User: A tyrosine on one of the target's helices lies against both chains of this antibody Fv. The target is a DUF4258 domain-containing protein from Bdellovibrionales.

Target: MPIKKVTVIQDVITALEGGALIPSKHALLQMKERNIDLSDVEEAVYRAVREEQKDSLTEQGMDWKYAIRGMNDNGDKDLRLVVVYLDAPKMLLVTAIDKNK

Starting design: VH: DVQLQESGPSLVKPSQTLSLTCSVTGDSITSGSWSWIRKFPGNRLEYMGYVSKGGTTHYNPSLKSRISITRDTSKNQYYLDLNSVTTEDTATYYCANILRGYWGQGTLVTVSA VL: DIVLTQSPATLSVTPGNSVSLSCRASQSIDSVLHWYQQKSHESPRLLIKAVSTLASGIPSRFSGSGSGTDFTLSINSVETEDFGMYFCQQARNFLDTFGGGTKLEIK

The predicted pose of the binder on its target:
């Protein structure tokens, strides 16, 4: 099993501020469908907690997918964000789910 | 560059409403969340509340019955009203976008008979 | 609500020495803790985001560490411009909370 990162929220913030948080095609579609913009994601990350029980391995089992959970400032979106590390400093946003649906 | 500037009276009498304006230039107030923070004599900071990009407000529970934060997007301004003030509300008041690290210079408001 | 307790209340240091400032949370806050500096007659200035990420333009002598309930701001080789108040801050569940502050002063 690959070793889990312990600085996930810090790394997501760094990636987001540096323009290196890359949404997947799937995440972009989810964001459009739910009217989630980048400011919602940023707001949620700055209030986020880890949801370690929602972490999973990638299909090949070589990397972790990391879950974080936070509310936007409006209070109308409770986001689960799932990220994967790419070549530093990049990260991939795989999933953006609004749990308030 | 984004700039925030507080304006309003420097002296308010007890039982009156303290009203302040924050004028924002260089960014739209609909792009993020905008806060009021105060610093008491003795250097303690208190977060008072914010208005979100969507116009939703969230207040410190200790102030909930007395505080109102509103905005005027056409003027790119947001406002603080604090009702029924006492001398314990004497503080330097700051407007801020905490997430972005933008702060006004602060304005001292003294509550005195 | 989360209470942030900063210690010591005052820290006297000779320039050139290193110091550490403590912030303890009443419950776990999973690495979303920020540090601010406020010098006399100035507005607060963001130093460190999310425990350890330096804000833009902040010198590398500042660093942050910690997790869960215990967080530390370190200043390596304090300079005369560093004296002032230091606050930790968190923003969980819609409300920001500030610690009581640590005054860093010349010894």
């Amino acid at each position: 099993m690959p070793i889990k990162k312990v600085t996930v929220i810090q790394d997501v913030i760094t990636a987001l501020e540096g323009g290196a948080l890359i949404p997947s095609k799937h995440a972009l579609l989810q964001m459009k469908e739910r009217n989630i913009d980048l400011s919602d994601v940023e707001e949620a990350v700055y209030r986020a907690v880890r949801e370690e029980q929602k972490d999973s391995l990638t299909e090949q089992g070589m990397d972790w997918k990391y879950a974080i959970r936070g509310m936007n400032d409006n209070g109308d979106k409770d986001l689960r964000l799932v990220v994967v590390y790419l070549d530093a400093p990049k990260m991939l946003l795989v999933t953006a789910i609004d749990k308030n649906k | 560059d984004v700039q925030l500037q507080e304006s309003g009276p420097s002296l308010v009498k007890p039982s009156q409403t303290l009203s302040l304006t924050c004028s924002v230039t260089g960014d739209s107030i609909t792009s993020g969340s905008w806060s009021w923070i105060r610093k008491f004599p003795g250097n303690r900071l208190e977060y008072m509340g914010y208005v979100s990009k969507g116009g939703t407000t969230h207040y410190n529970p200790s102030l909930k019955s007395r505080i109102s934060i509103t905005r005027d997007t056409s003027k790119n301004q947001y406002y603080l009203d604090l009702n029924s003030v006492t001398t314990e509300d004497t503080a330097t008041y700051y407007c801020a976008n905490i997430l972005r690290g933008y702060w006004g210079q602060g304005t001292l408001v003294t509550v005195s008979a | 609500d989360i209470v942030l307790t900063q210690s010591p209340a005052t820290l006297s240091v000779t320039p050139g020495n290193s110091v550490s400032l403590s912030c303890r949370a009443s419950q776990s806050i999973d690495s979303v803790l920020h540090w601010y500096q406020q010098k006399s007659h100035e507005s607060p200035r963001l130093l460190i985001k999310a425990v350890s990420t330096l804000a833009s333009g902040i010198p590398s002598r500042f660093s942050g560490s910690g997790s869960g309930t215990d967080f530390t701001l370190s200043i390596n080789s304090v300079e005369t411009e560093d004296f002032g108040m230091y606050f930790c801050q968190q923003a969980r569940n819609f409300l920001d909370t500030f610690g009581g502050g640590t005054k860093l002063e010349i010894k």

What surrounds that tyrosine?

Advisor: Tyr46 sits amid a helix carrying Gln10 and Ile13, an acidic patch around Asp40, and a loop holding Asp73. Binder residues carry VH or VL, numbered sequentially along each chain; all others are the target's. Every structure and binding outcome here is computed, not measured.

User: True or false: serine in place of VL Ala50 changes binding very little.

Advisor: False; predicted binding deteriorates sharply. This CDR-L2 alanine rests against Gln10. The mutant cannot be placed reliably, so contacts offer no explanation.

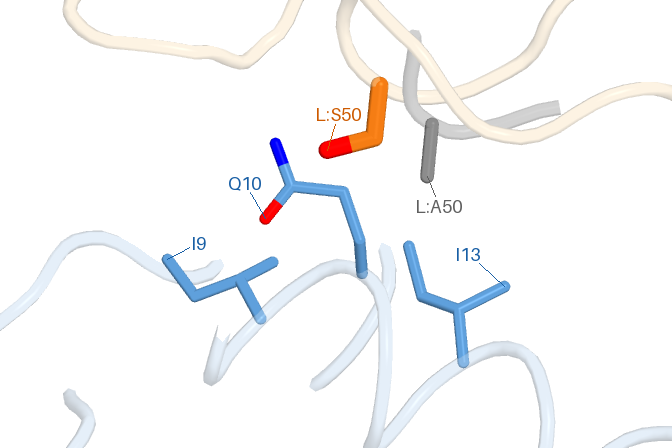
Serine in place of VL Ala50 near Ile9, Gln10 and Ile13, with the old side chain gray, the new one orange and target residues blue. The close-ups each come from a single predicted structure, whose polar contacts are dashed; the discussion ignores those that don't recur across predictions.

User: Predict the consequence of phenylalanine in place of VH Leu99.

Advisor: Weaker engagement is expected. The CDR-H3 leucine lies against Glu42 and Tyr46, whereas phenylalanine only grazes Tyr46, and VH Lys53 loses its salt bridge to Asp37. A rigid ring may fit poorly here.

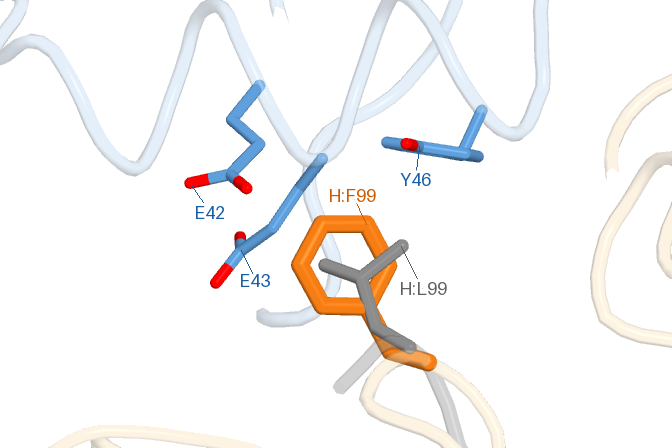
Phenylalanine in place of VH Leu99, with Glu42, Glu43 and Tyr46.

User: Does combining glycine in place of VH Tyr50, alanine in place of VL Ser52 and tyrosine in place of VL Phe94 reduce binding?

Advisor: Yes, it reduces predicted binding. Glycine gives up the CDR-H2 tyrosine's packing and hydrogen bond with Asp73. VL position 52 skims Gln10 either way. In CDR-L3, the new tyrosine trades Met71 for Arg47, Asp73 and a bond to the Asn72 backbone. No mutation can be blamed individually.

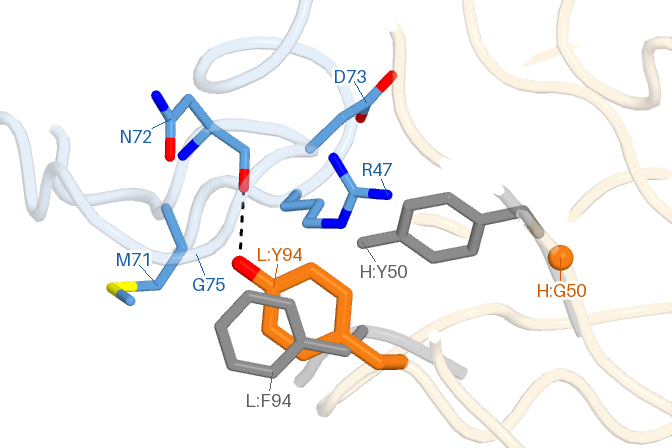
Tyrosine in place of VL Phe94 and glycine in place of VH Tyr50, with Arg47, Met71 and Asp73.

User: Does serine in place of VL Val32 improve binding?

Advisor: Yes, in the prediction, and this mutant becomes the current lead. The CDR-L1 valine leans on Ile9 and Tyr46; serine instead hydrogen-bonds to the Ala48 backbone, while VL Gln89 and VL Ala91 reach Tyr46. A small polar side chain seems to suit this exposed backbone.

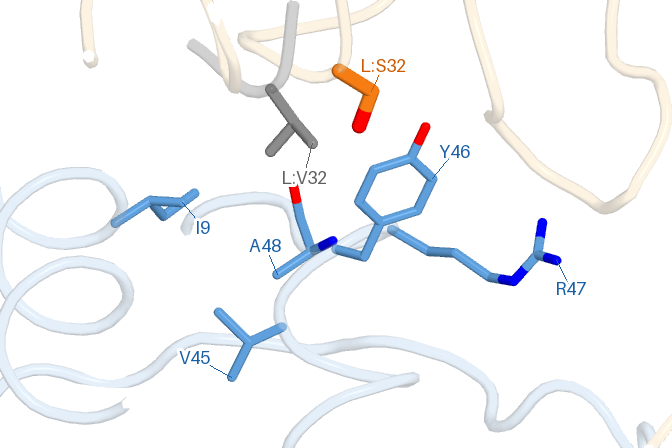
Serine in place of VL Val32, with Ile9, Tyr46 and Ala48.

User: If the current lead acquires asparagine in place of VH Tyr50, which way does binding move?

Advisor: Downward, the model suggests. Tyrosine packs against Asp73 and hydrogen-bonds to its backbone and to Arg47. Asparagine hardly reaches Arg47 and is probably too short to span them.

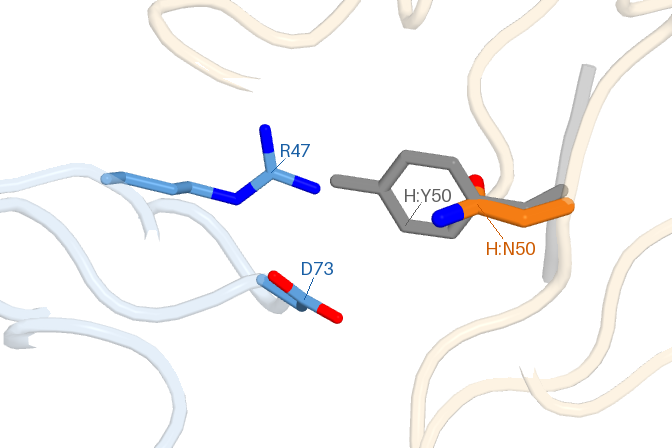
Asparagine in place of VH Tyr50, with Arg47 and Asp73.

User: Does threonine in place of VL Asp96 weaken or strengthen the grip?

Advisor: It weakens the modelled grip. This CDR-L3 aspartate forms a salt bridge with Arg47, while neutral threonine makes no lasting contact. VL Ala91 also loses its backbone bond to Arg47, so the charge may help position that arginine.

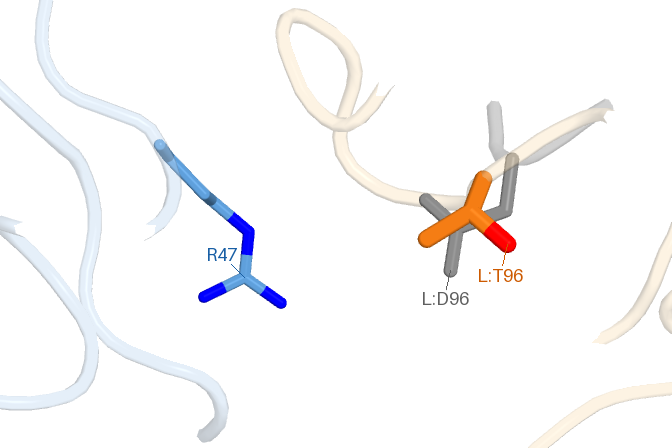
Threonine in place of VL Asp96, with Arg47.

User: True or false: leucine in place of VL Phe94 changes binding very little.

Advisor: False; predicted binding improves, and leucine joins the current lead. It keeps phenylalanine's packing against Arg47 and Met71 but leaves Asp73 and Gly75. Less bulk may fit better beside this loop, though the contacts alone do not explain the gain.

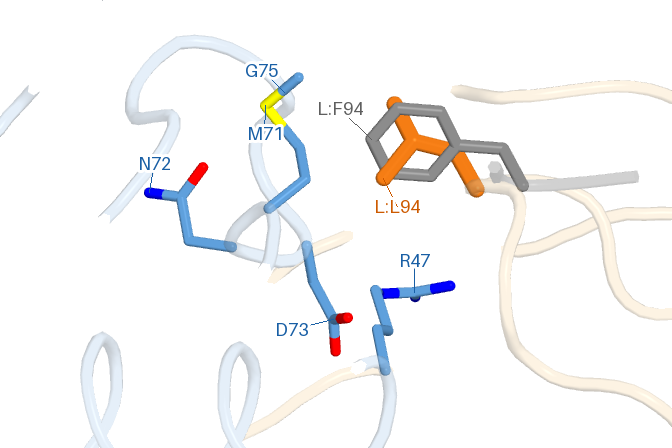
Leucine in place of VL Phe94, with Arg47, Met71, Asp73 and Gly75.

User: Predict the consequence of tyrosine in place of VL Leu94.

Advisor: Engagement is computed to weaken. The ring keeps Met71 and adds Gly75 but loses Arg47. Hydrogen bonds from VH Thr56 and VL Ser32 to the target's backbone also disappear, consistent with an aromatic ring fitting awkwardly.

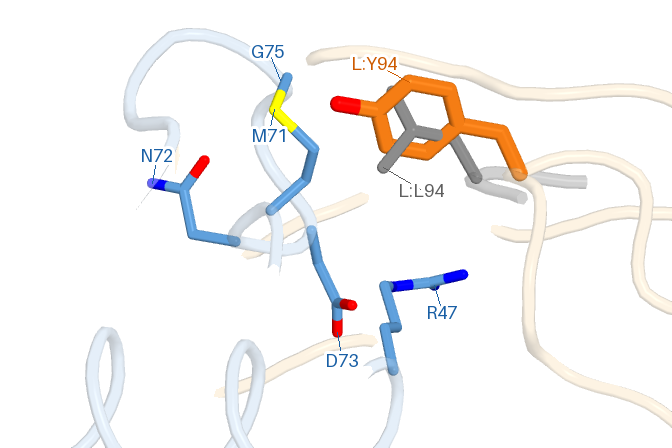
Tyrosine in place of VL Leu94, with Arg47, Met71 and Gly75.

User: Does combining leucine in place of VH Arg100, glycine in place of VL Ser31 and histidine in place of VL Arg92 reduce binding?

Advisor: Yes, predicted binding falls steeply. Beforehand, VH Arg100 in CDR-H3 pairs with Glu42, VL Ser31 in CDR-L1 brushes Ile9, Gln10 and Ala48, and VL Arg92 in CDR-L3 lies against Val49. No dependable arrangement emerges for the mutant, leaving the cause unresolved.

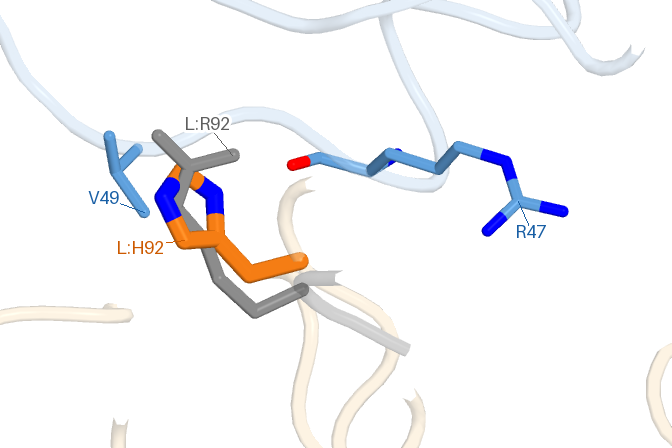
Histidine in place of VL Arg92, with Arg47 and Val49.

User: Does leucine in place of VL Asp30 improve binding?

Advisor: No, it makes predicted binding much worse. The CDR-L1 aspartate packs against Val49 and hydrogen-bonds to the Arg50 backbone. Leucine's side chain cannot make that bond and scarcely meets Val49. VL Ser32 loses its backbone partners too, suggesting that the aspartate anchors this loop.

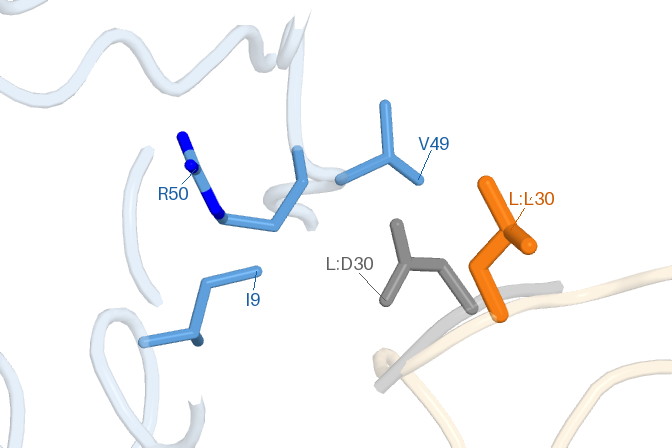
Leucine in place of VL Asp30, with Val49 and Arg50.

User: If the current lead acquires threonine in place of VH His58 and asparagine in place of VL Ala50, which way does binding move?

Advisor: Far downward, by prediction. Threonine loses the CDR-H2 histidine's bond to the Asp73 backbone. Asparagine keeps alanine's backbone bond to Gln10 and adds Ile13, but VH Ile98, VL His34 and VL Gln89 all release Tyr46. Either mutation could be responsible.

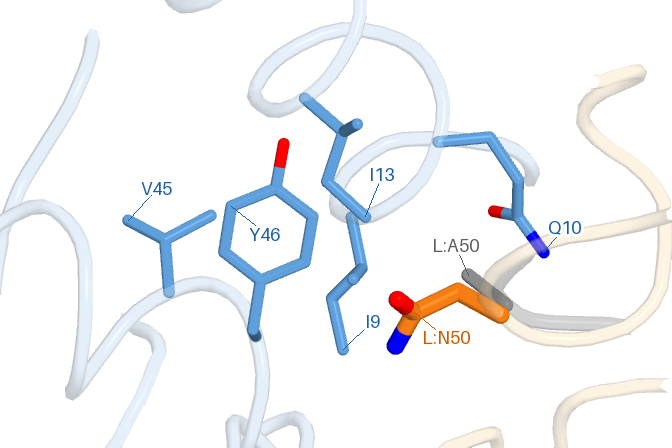
Asparagine in place of VL Ala50, with Gln10, Ile13 and Tyr46.

User: Does combining arginine in place of VH Lys53, arginine in place of VH Leu99 and leucine in place of VL Thr53 weaken or strengthen the grip?

Advisor: It strengthens the modelled grip, and all three enter the current lead. In CDR-H2, VH Arg53 retains lysine's salt bridges to Asp37, Asp40 and Glu43. VH Arg99 still meets Tyr46 and adds a salt bridge to Asp73, despite approaching the like-charged Arg47. In CDR-L2, leucine packs against Gln10 and Ile13, where threonine only skims the helix. Their separate contributions are unknown.

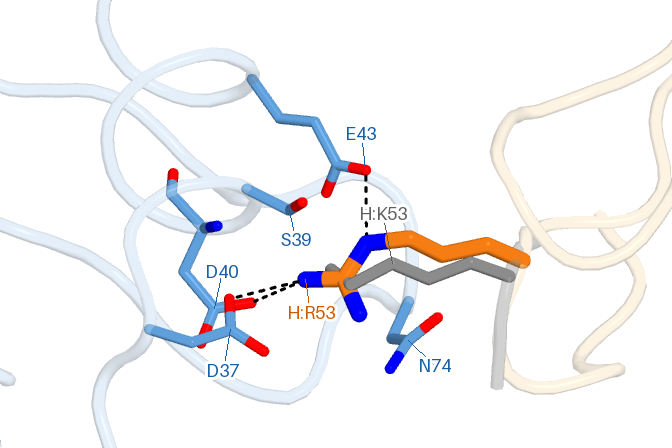
Arginine in place of VH Lys53, with Asp37, Ser39, Asp40 and Glu43.

User: True or false: glycine in place of VL Arg92 changes binding very little.

Advisor: True, as predicted, so the current lead keeps arginine. Glycine gives up Val49 and only brushes Arg47, suggesting that this side chain's packing is dispensable.

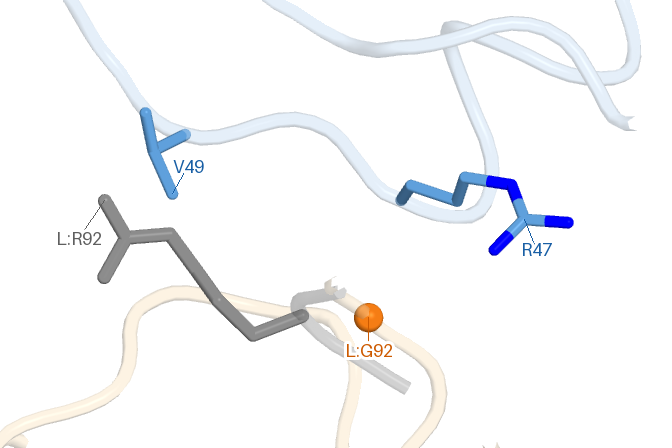
Glycine in place of VL Arg92, with Arg47 and Val49.

User: Predict the consequence of methionine in place of VL Ala91 with glutamine in place of VL Leu94.

Advisor: Stronger engagement is expected, and both join the current lead. In CDR-L3, alanine barely meets Arg47, whereas methionine bonds to it through its own backbone. Glutamine exchanges leucine's packing for hydrogen bonds to the Asn72 and Asp73 backbone. Its amide plausibly suits that loop, but neither mutation is tested alone.

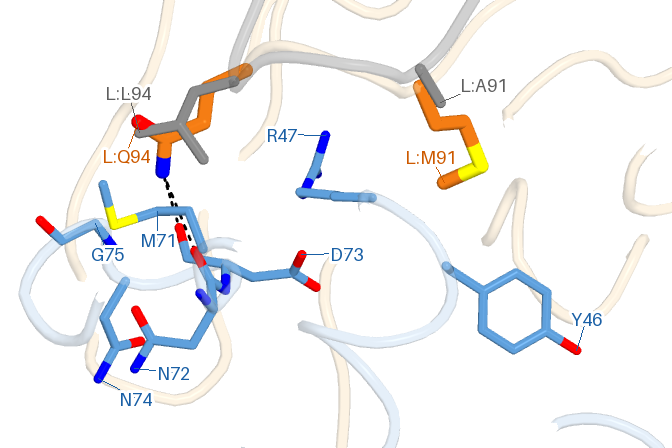
Glutamine in place of VL Leu94 and methionine in place of VL Ala91, with Arg47, Asn72 and Asp73.

User: Does alanine in place of VH His58 with phenylalanine in place of VL Met91 reduce binding?

Advisor: Yes, predicted binding drops greatly. Alanine loses the bond to the Asp73 backbone, and phenylalanine trades the Arg47 bond for packing against Tyr46. Both mutants lacking VH His58 fare badly, though each carries another mutation.

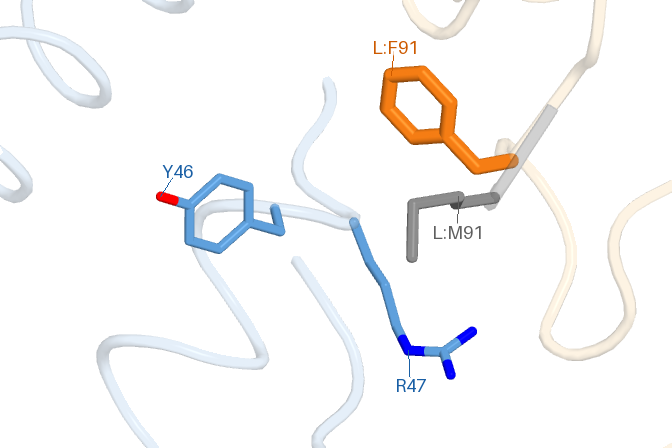
Phenylalanine in place of VL Met91, with Tyr46 and Arg47.

User: Which design comes out best?

Advisor: The one carrying VH Arg53, VH Arg99, VL Ser32, VL Leu53, VL Met91 and VL Gln94. Its interface is confidently modelled, and its predicted binding is far better than the starting design's.

Final design: VH: DVQLQESGPSLVKPSQTLSLTCSVTGDSITSGSWSWIRKFPGNRLEYMGYVSRGGTTHYNPSLKSRISITRDTSKNQYYLDLNSVTTEDTATYYCANIRRGYWGQGTLVTVSA VL: DIVLTQSPATLSVTPGNSVSLSCRASQSIDSSLHWYQQKSHESPRLLIKAVSLLASGIPSRFSGSGSGTDFTLSINSVETEDFGMYFCQQMRNQLDTFGGGTKLEIK

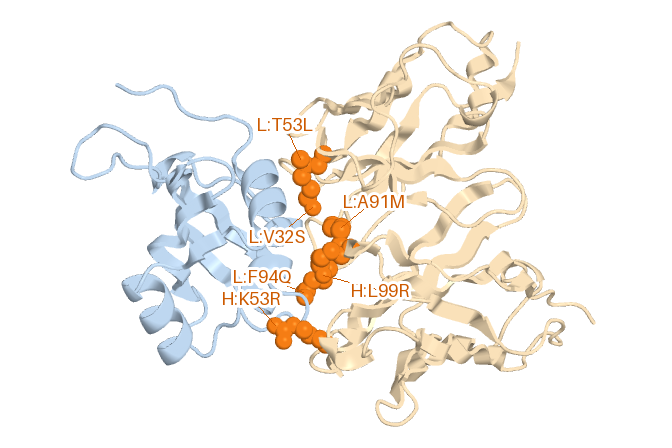
The final complex, with the target pale blue, the binder pale orange and side chains that differ from the start as orange spheres.

User: What does this target want from a binder?

Advisor: The predictions favor polar partners for its exposed backbone: aspartate at VL 30, serine at VL 32, tyrosine at VH 50 and probably histidine at VH 58. They also favor an acid at VL 96 for Arg47, and leucine or, alongside VL Met91, glutamine at VL 94.

With support only from combined mutations, they favor arginines at VH 53 and VH 99 facing the target's acids, and leucine at VL 53 against Ile13. VL 92 tolerates losing its side chain.

They disfavor aromatic rings at VL 94, phenylalanine at VH 99, leucine at VL 30, shortening VH Tyr50, neutralizing VL Asp96, and replacing VL Ala50 with a larger polar residue.